# Substitutions in a nanobody directed at a DUF3224 protein

The target was a bacterial DUF3224 domain-containing protein.

Target sequence: MSKTISGSFEVKLQPLESSAQDPLMGRMSIDKSFTGPLEGSSKGEMLTARTAVDSTAGYVAIEKFSGILEGKKGGFVLQHFGIMSGGNNRLILEVLPDSGTDELMGISGKMEIKRDRGHHYDFHYDLI

Starting nanobody, numbered sequentially: EVQLVESGGGLVQAGGSLRLSCVASGITIRYDDLAWYRQPPGNERDWVATIGYMYTDYADSVKGRFTVSRDNAKNTLYLQMNSLEPEDTATYYCWDYNRKIWGQGTLVTVSS

Structure prediction before any mutation:
Amino acid sequence: MSKTISGSFEVKLQPLESSAQDPLMGRMSIDKSFTGPLEGSSKGEMLTARTAVDSTAGYVAIEKFSGILEGKKGGFVLQHFGIMSGGNNRLILEVLPDSGTDELMGISGKMEIKRDRGHHYDFHYDLI
Amino acid sequence: EVQLVESGGGLVQAGGSLRLSCVASGITIRYDDLAWYRQPPGNERDWVATIGYMYTDYADSVKGRFTVSRDNAKNTLYLQMNSLEPEDTATYYCWDYNRKIWGQGTLVTVSS
Repeated sequence: MSKTISGSFEVKLQPLESSAQDPLMGRMSIDKSFTGPLEGSSKGEMLTARTAVDSTAGYVAIEKFSGILEGKKGGFVLQHFGIMSGGNNRLILEVLPDSGTDELMGISGKMEIKRDRGHHYDFHYDLI
Repeated sequence: EVQLVESGGGLVQAGGSLRLSCVASGITIRYDDLAWYRQPPGNERDWVATIGYMYTDYADSVKGRFTVSRDNAKNTLYLQMNSLEPEDTATYYCWDYNRKIWGQGTLVTVSS
């Protein structure tokens, strides 16, 4: 049974040492704090690339959530693919299948991010 | 100590352009999520645009006309405003989501 929930998050990024040794490539830690029907935290990492065009950038990321989803305790992994180009963002952000733990075993889903008045998520998930 | 200071506002005719700046002091904004908001006369503060480390996002009313950007060397957030309309008249504020601080604002008046 699929559900859609919405809430807010805060994110902190910090640079990490990258083996690429390329000024246009980067590596960052991710720490997030979620509030609303999805409440808890996540930790993860991001690999970034920029180009000679300032408005173009890309990243991939993996983060592990731990907390409560609509009263159910557990965790899962979220995987990101993001491209910013020409003032547009393209983001794929999905639950890694089989990454659910505890009461969230069997979770699947995808997340959309909106930035009106902060950072907000729309989480579309299924739990068997 | 820690502050955000907006500048670049003024009076401009419809169809014109302005570039707003928000200079940060006492903090480094390179990895922060930053936003522009605006408050039209007699109205509430509305979201305009957000820039994060790997994304930008815009309110529908300004998409295609406004561009948010960041100069990390100058520790400065910018808002380039093109094709200005009278309904863009407002006091414009910058906001740092990570540090929860507002700037003092800069007034933009767009005349027809």

All structures and binding outcomes described here were predicted computationally rather than measured.

## Round 1: Y53W and N98Y

Once Y53W and N98Y were made, the binder was predicted to grip far more loosely than its parent, the starting design. Tyr53 in CDR2 had packed against target Leu13, Met28 and Thr48, and Asn98 in CDR3 had hydrogen-bonded to the backbone of target Val11. The variant had no reliable pose; either larger side chain might have crowded its site.

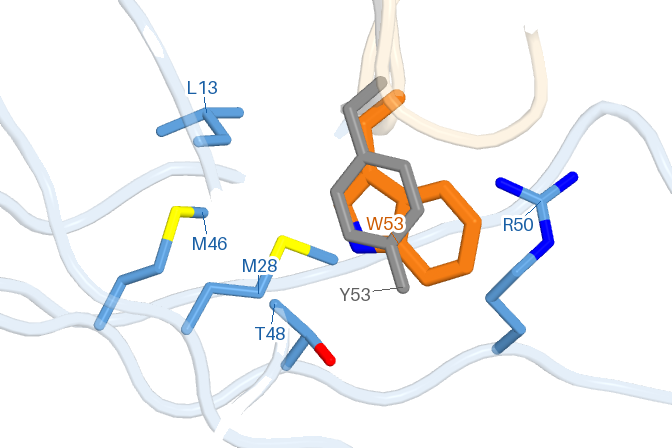
Y53W (old side chain gray, new orange) beside target Leu13, Met28, Met46, Thr48 and Arg50 (blue). In every panel, a dashed line is a polar contact in that particular model; the text counts only contacts that most of the models share.

## Round 2: D33S

Predicted affinity improved with D33S, and this variant became the parent. In CDR1, Asp33 had packed against and hydrogen-bonded to target His119, whereas serine only grazed His119 and target Val11. The contacts did not explain the gain, although serine may have avoided the cost of stripping water from a carboxylate.

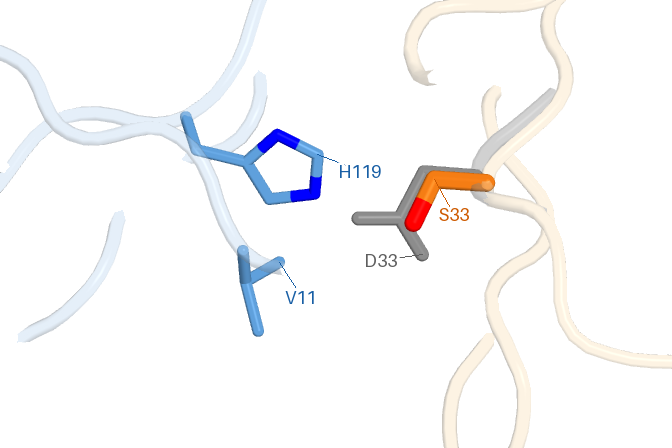
D33S with target Val11 and His119.

## Round 3: D32N and Y55S

The model suggested that D32N with Y55S left affinity far lower than before. Binder position 32 made no lasting contact either way. In CDR2, Tyr55 had packed on target Arg115 and hydrogen-bonded to target His119; serine bonded to Arg115 instead. Binder Thr50 gained a hydrogen bond to the Arg115 backbone, while binder Arg45 lost its backbone bond to target Arg117. Neither substitution could be blamed alone.

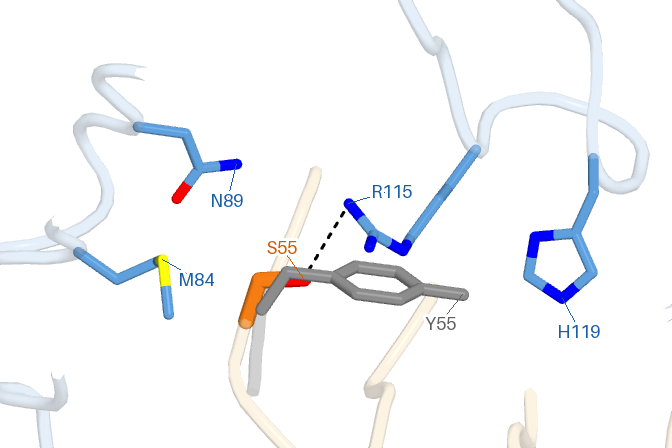
Y55S with target Met84, Asn89, Arg115 and His119.

## Round 4: N98D

With N98D, the binder was expected to hold the target more loosely than the parent did. The hydrogen bond to the backbone of target Val11 gave way to glancing contact with target Val11 and Lys12. Asparagine can donate a hydrogen bond and aspartate normally cannot, which probably accounted for the loss.

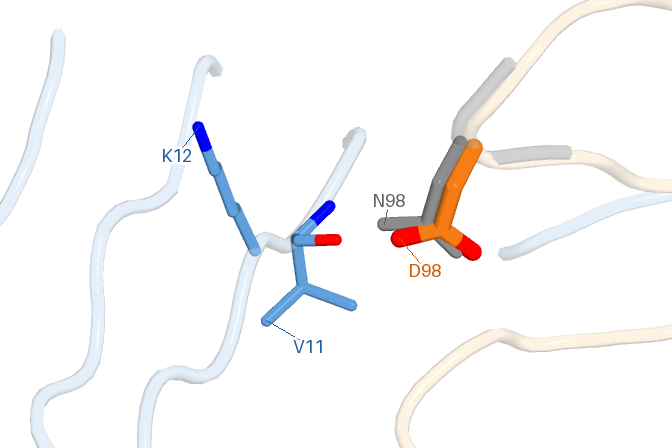
N98D with target Val11 and Lys12.

## Round 5: Y55M

Computed affinity was severely compromised by Y55M, and no dependable pose emerged. Flexible methionine offered neither the ring that had rested on target Arg115 nor a hydroxyl for target His119, a plausible reason for the decline.

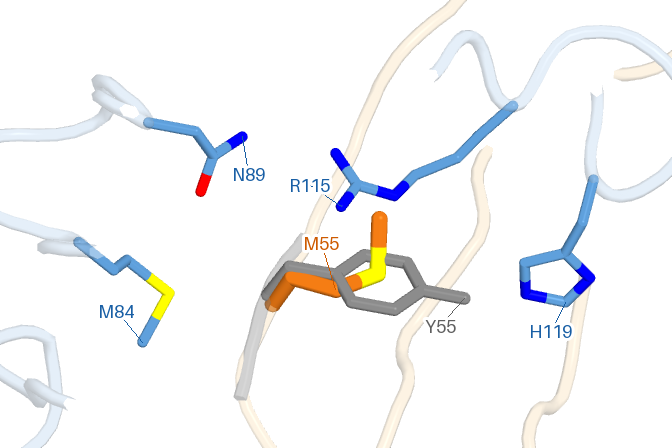
Y55M laid onto the parent's pose, with target Met84, Asn89, Arg115 and His119.

## Round 6: T50W and Y53G

Modelling indicated that T50W with Y53G lowered affinity sharply. Thr50 in CDR2 had only brushed target Arg115, and tryptophan may have been too bulky there, while glycine removed the ring lying on target Leu13, Met28 and Thr48. The binder could not be placed reliably, and the two effects remained inseparable.

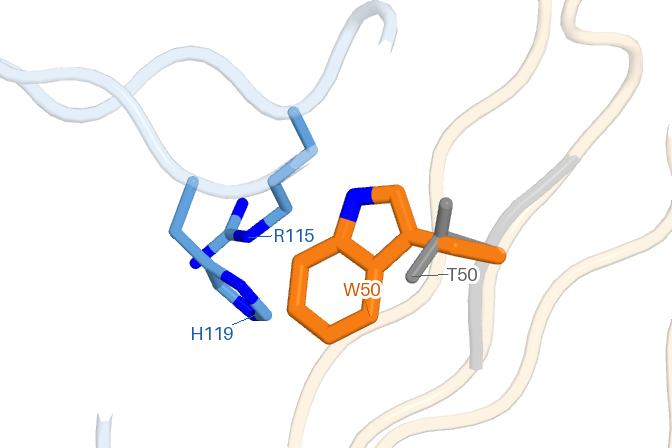
T50W laid onto the parent's pose, with target Arg115 and His119.

## Round 7: S33R and Y53Q

After S33R and Y53Q, the predicted grip was much weaker than the parent's. Arginine put a long, charged chain where serine had just reached target Val11 and His119, and glutamine brought a polar amide to a largely nonpolar patch. Either could have accounted for the uncertain pose.

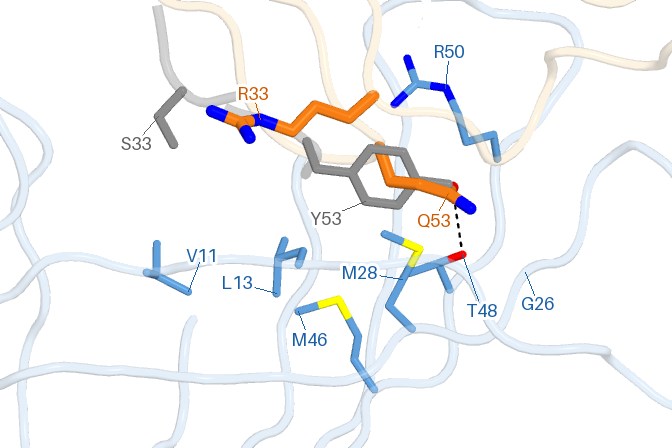
Y53Q and S33R with target Val11, Leu13, Gly26, Met28, Met46, Thr48 and Arg50.

## Round 8: Y53E

Predicted affinity was greatly reduced by Y53E, with no settled binding position. Although target Arg50 lay nearby, the parent's hydrogen bond to it came from the backbone of Tyr53. The side chain faced target Leu13, Met28 and Thr48, which presumably suited a charge poorly.

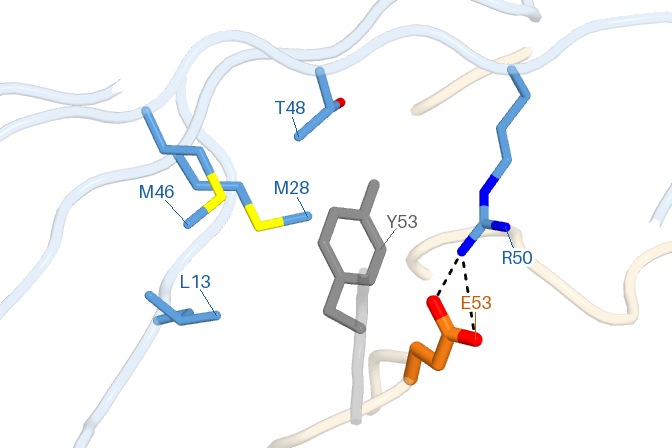
Y53E with target Leu13, Met28, Met46, Thr48 and Arg50.

## Round 9: Y31H and Y97F

The model suggested that Y31H with Y97F left affinity far below the parent's. Tyr31 in CDR1 had packed on target Pro15 and Met28, and Tyr97 in CDR3 on target Gly118 and His119, also hydrogen-bonding to the Gly118 backbone. The pose became unreliable, perhaps through the smaller, more polar ring at 31, the missing hydroxyl at 97, or both.

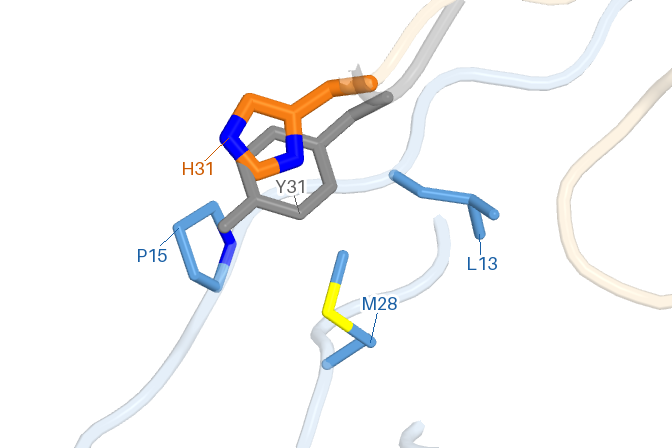
Y31H laid onto the parent's pose, with target Leu13, Pro15 and Met28.

## Round 10: M54V and Y55E

Once M54V and Y55E were introduced, the binder was expected to grip far less tightly. Met54 in CDR2 had lain against target Thr48, Ala57, Gly58 and Tyr59, a surface that short, branched valine might not span. Glutamate removed the ring beside target Arg115. No credible pose was available to distinguish these explanations.

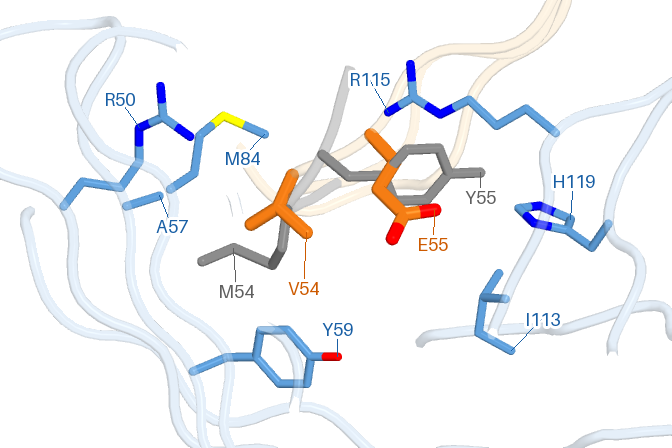
M54V and Y55E with target Arg50, Ala57, Tyr59, Met84, Ile113, Arg115 and His119.

## Round 11: S33G

Computed affinity fell steeply with S33G, and the pose was no longer trustworthy. Serine's marginal contacts with target Val11 and His119 did not explain so large a loss; glycine may have made CDR1 too flexible.

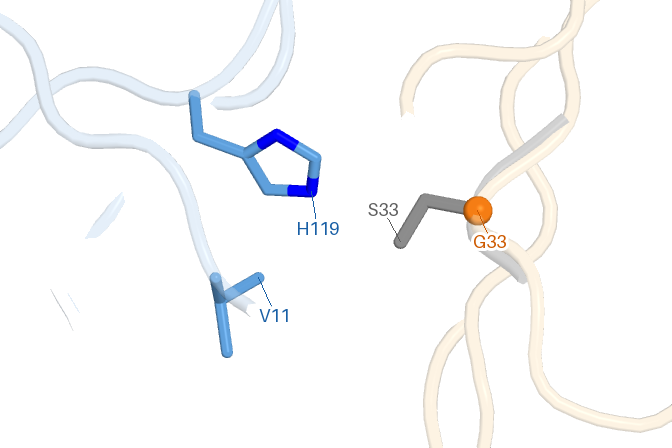
S33G laid onto the parent's pose, with target Val11 and His119.

## Round 12: Y53F

According to the model, Y53F left affinity far lower than before. Only a hydroxyl was removed, yet the binder lacked a convincing pose. An aromatic ring alone seemed insufficient, although the parent's contacts revealed no specific role for that hydroxyl.

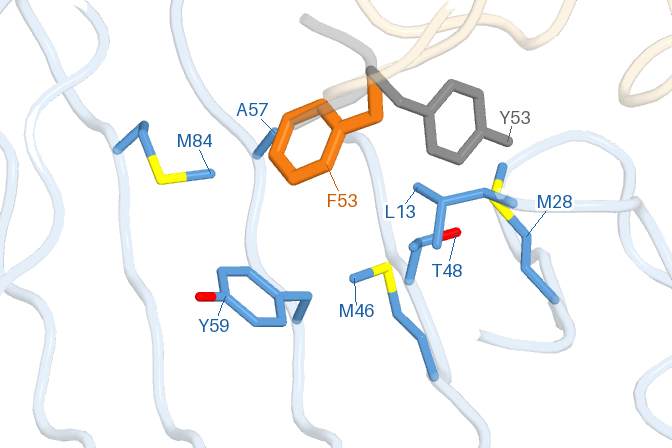
Y53F with target Leu13, Met28, Met46, Thr48, Ala57, Tyr59 and Met84.

## Round 13: Y55F

Carrying Y55F, the binder was predicted to grip more loosely than the parent. Phenylalanine still packed on target Arg115 but lost the hydrogen bond to target His119. The decline was milder than with methionine, suggesting that both ring and hydroxyl contributed in this parent.

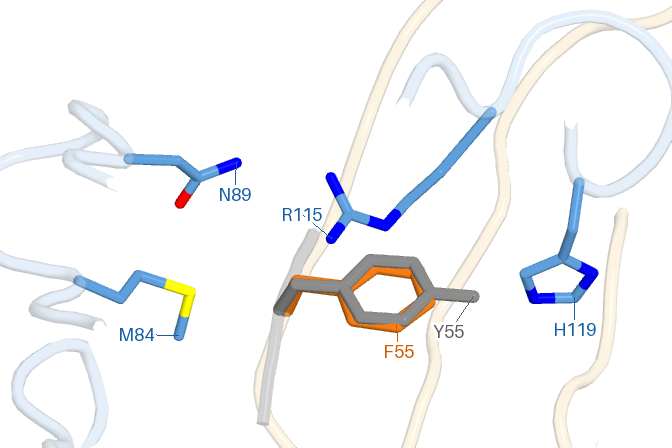
Y55F with target Met84, Asn89, Arg115 and His119.

## Round 14: S33V and Y53L

Predicted affinity was badly compromised by S33V with Y53L, and no firm pose was found. Valine replaced a small polar group near target His119, and leucine kept position 53 hydrophobic without tyrosine's shape or hydroxyl. Earlier results made the leucine suspect, but it was not tested alone.

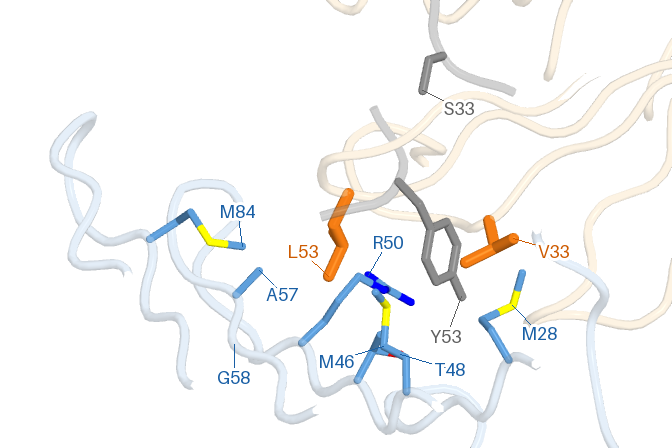
Y53L and S33V with target Met28, Met46, Thr48, Arg50, Ala57, Gly58 and Met84.

## Round 15: S33E

The model suggested that S33E lowered affinity. Glutamate packed on and hydrogen-bonded to target His119, much as the original aspartate had. Binder Tyr55 gained a hydrogen bond to target Arg115, while binder Asp57 stopped packing on it. Both acids thus trailed serine, consistent with a carboxylate costing more here than its bond repaid.

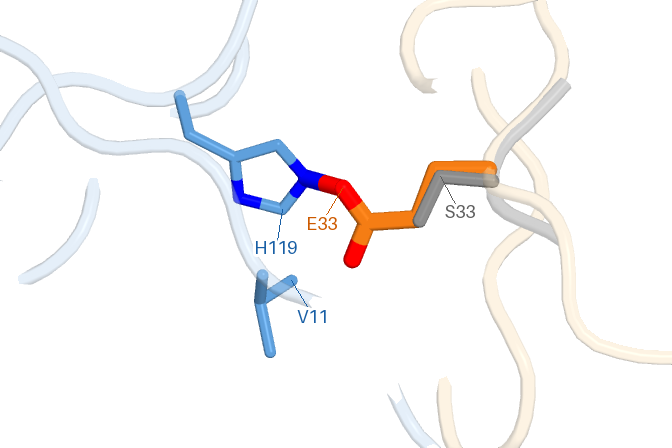
S33E with target Val11 and His119.

## Round 16: Y55S and Y97D

Once Y55S and Y97D were made, the binder was predicted to grip more tightly, and it became the new parent. Ser55 gave up tyrosine's bond to target His119 but both packed on and hydrogen-bonded to target Arg115. Asp97 lost the tyrosine's packing and its bond to target Gly118, and hydrogen-bonded to His119 despite sitting near the like-charged target Glu10. Binder Thr50 gained packing on Arg115 and a bond to its backbone, and binder Asp57 bonded to target Asn89.

Because Y55S had fared poorly alongside D32N, its value may have depended on Asp97 taking over at His119, though neither substitution was isolated.

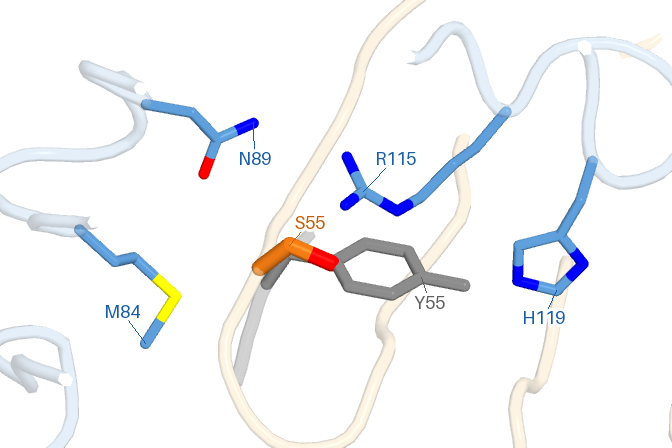
Y55S with target Met84, Asn89, Arg115 and His119.

## Round 17: T56S and D97T

Computed affinity dropped far below the new parent's with T56S and D97T. Thr56 in CDR2 had packed on target Met84 and bonded through its backbone to target Asn89; serine, one methyl smaller, only skimmed Asn89. Thr97 packed on target His119 without hydrogen-bonding to it. Together, these losses apparently outweighed any relief of repulsion from target Glu10.

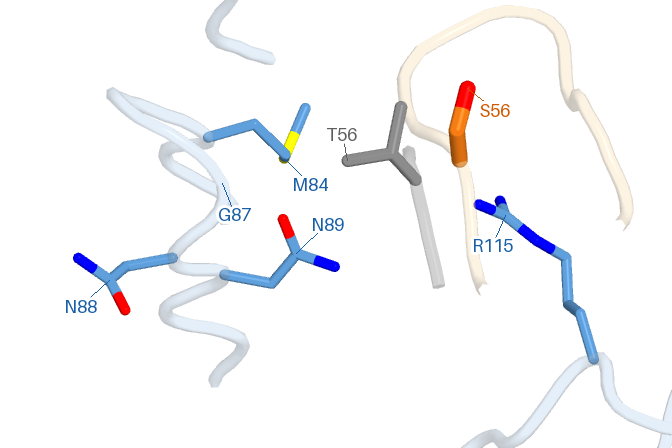
T56S with target Met84, Gly87, Asn88, Asn89 and Arg115.

## Round 18: S33K and Y53S

Modelling indicated that S33K with Y53S left affinity much lower, with no reliable pose. Lysine added length and charge near target His119, while serine was probably too small to cover target Leu13, Met28 and Thr48. Either could have been responsible.

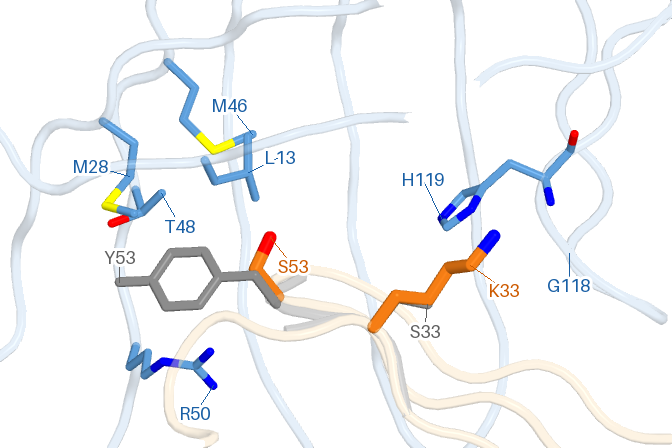
Y53S and S33K laid onto the parent's pose, with target Leu13, Met28, Met46, Thr48, Arg50, Gly118 and His119.

## The final design

The best design came from round 16 and carried D33S, Y55S and Y97D. It had a confidently modelled interface and was predicted to bind far better than the starting nanobody.

Final sequence: EVQLVESGGGLVQAGGSLRLSCVASGITIRYDSLAWYRQPPGNERDWVATIGYMSTDYADSVKGRFTVSRDNAKNTLYLQMNSLEPEDTATYYCWDDNRKIWGQGTLVTVSS

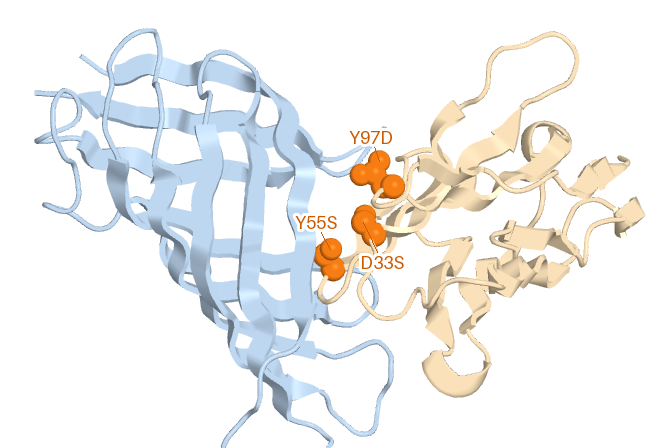
The final complex, with the target pale blue, the binder pale orange and side chains differing from the start as orange spheres.

## What the target wanted from a binder

The predictions favored aromatic and nonpolar cover for the target's strands: binder Tyr31 on Pro15 and Met28, Tyr53 on Leu13, Met28 and Thr48, Met54 across Met46, Thr48 and Ala57 to Tyr59, and Thr56 on Met84. Tyrosine at 53 had the strongest support, since every variant replacing it fared far worse; the other three were changed only in pairs.

At the target's Arg115–Gly118 loop and neighboring His119, the predictions favored hydroxyl and acidic partners. Binder Thr50, Ser55 and Asp57 engaged Arg115, Asp97 bonded to His119, and framework Tyr37, Arg45, Asp46 and Trp47 held the loop, with Asp46 forming a salt bridge to Arg117. Nearby, binder Asn98 bonded to the backbone of target Val11, and binder Lys100 paired with target Glu10.

Binder position 33 did best with small, neutral serine, and Ser55 was favored only in combination with Asp97. The predictions argued against replacing Tyr53, against glycine or an acid at 33, against methionine or phenylalanine at 55, and against aspartate at 98.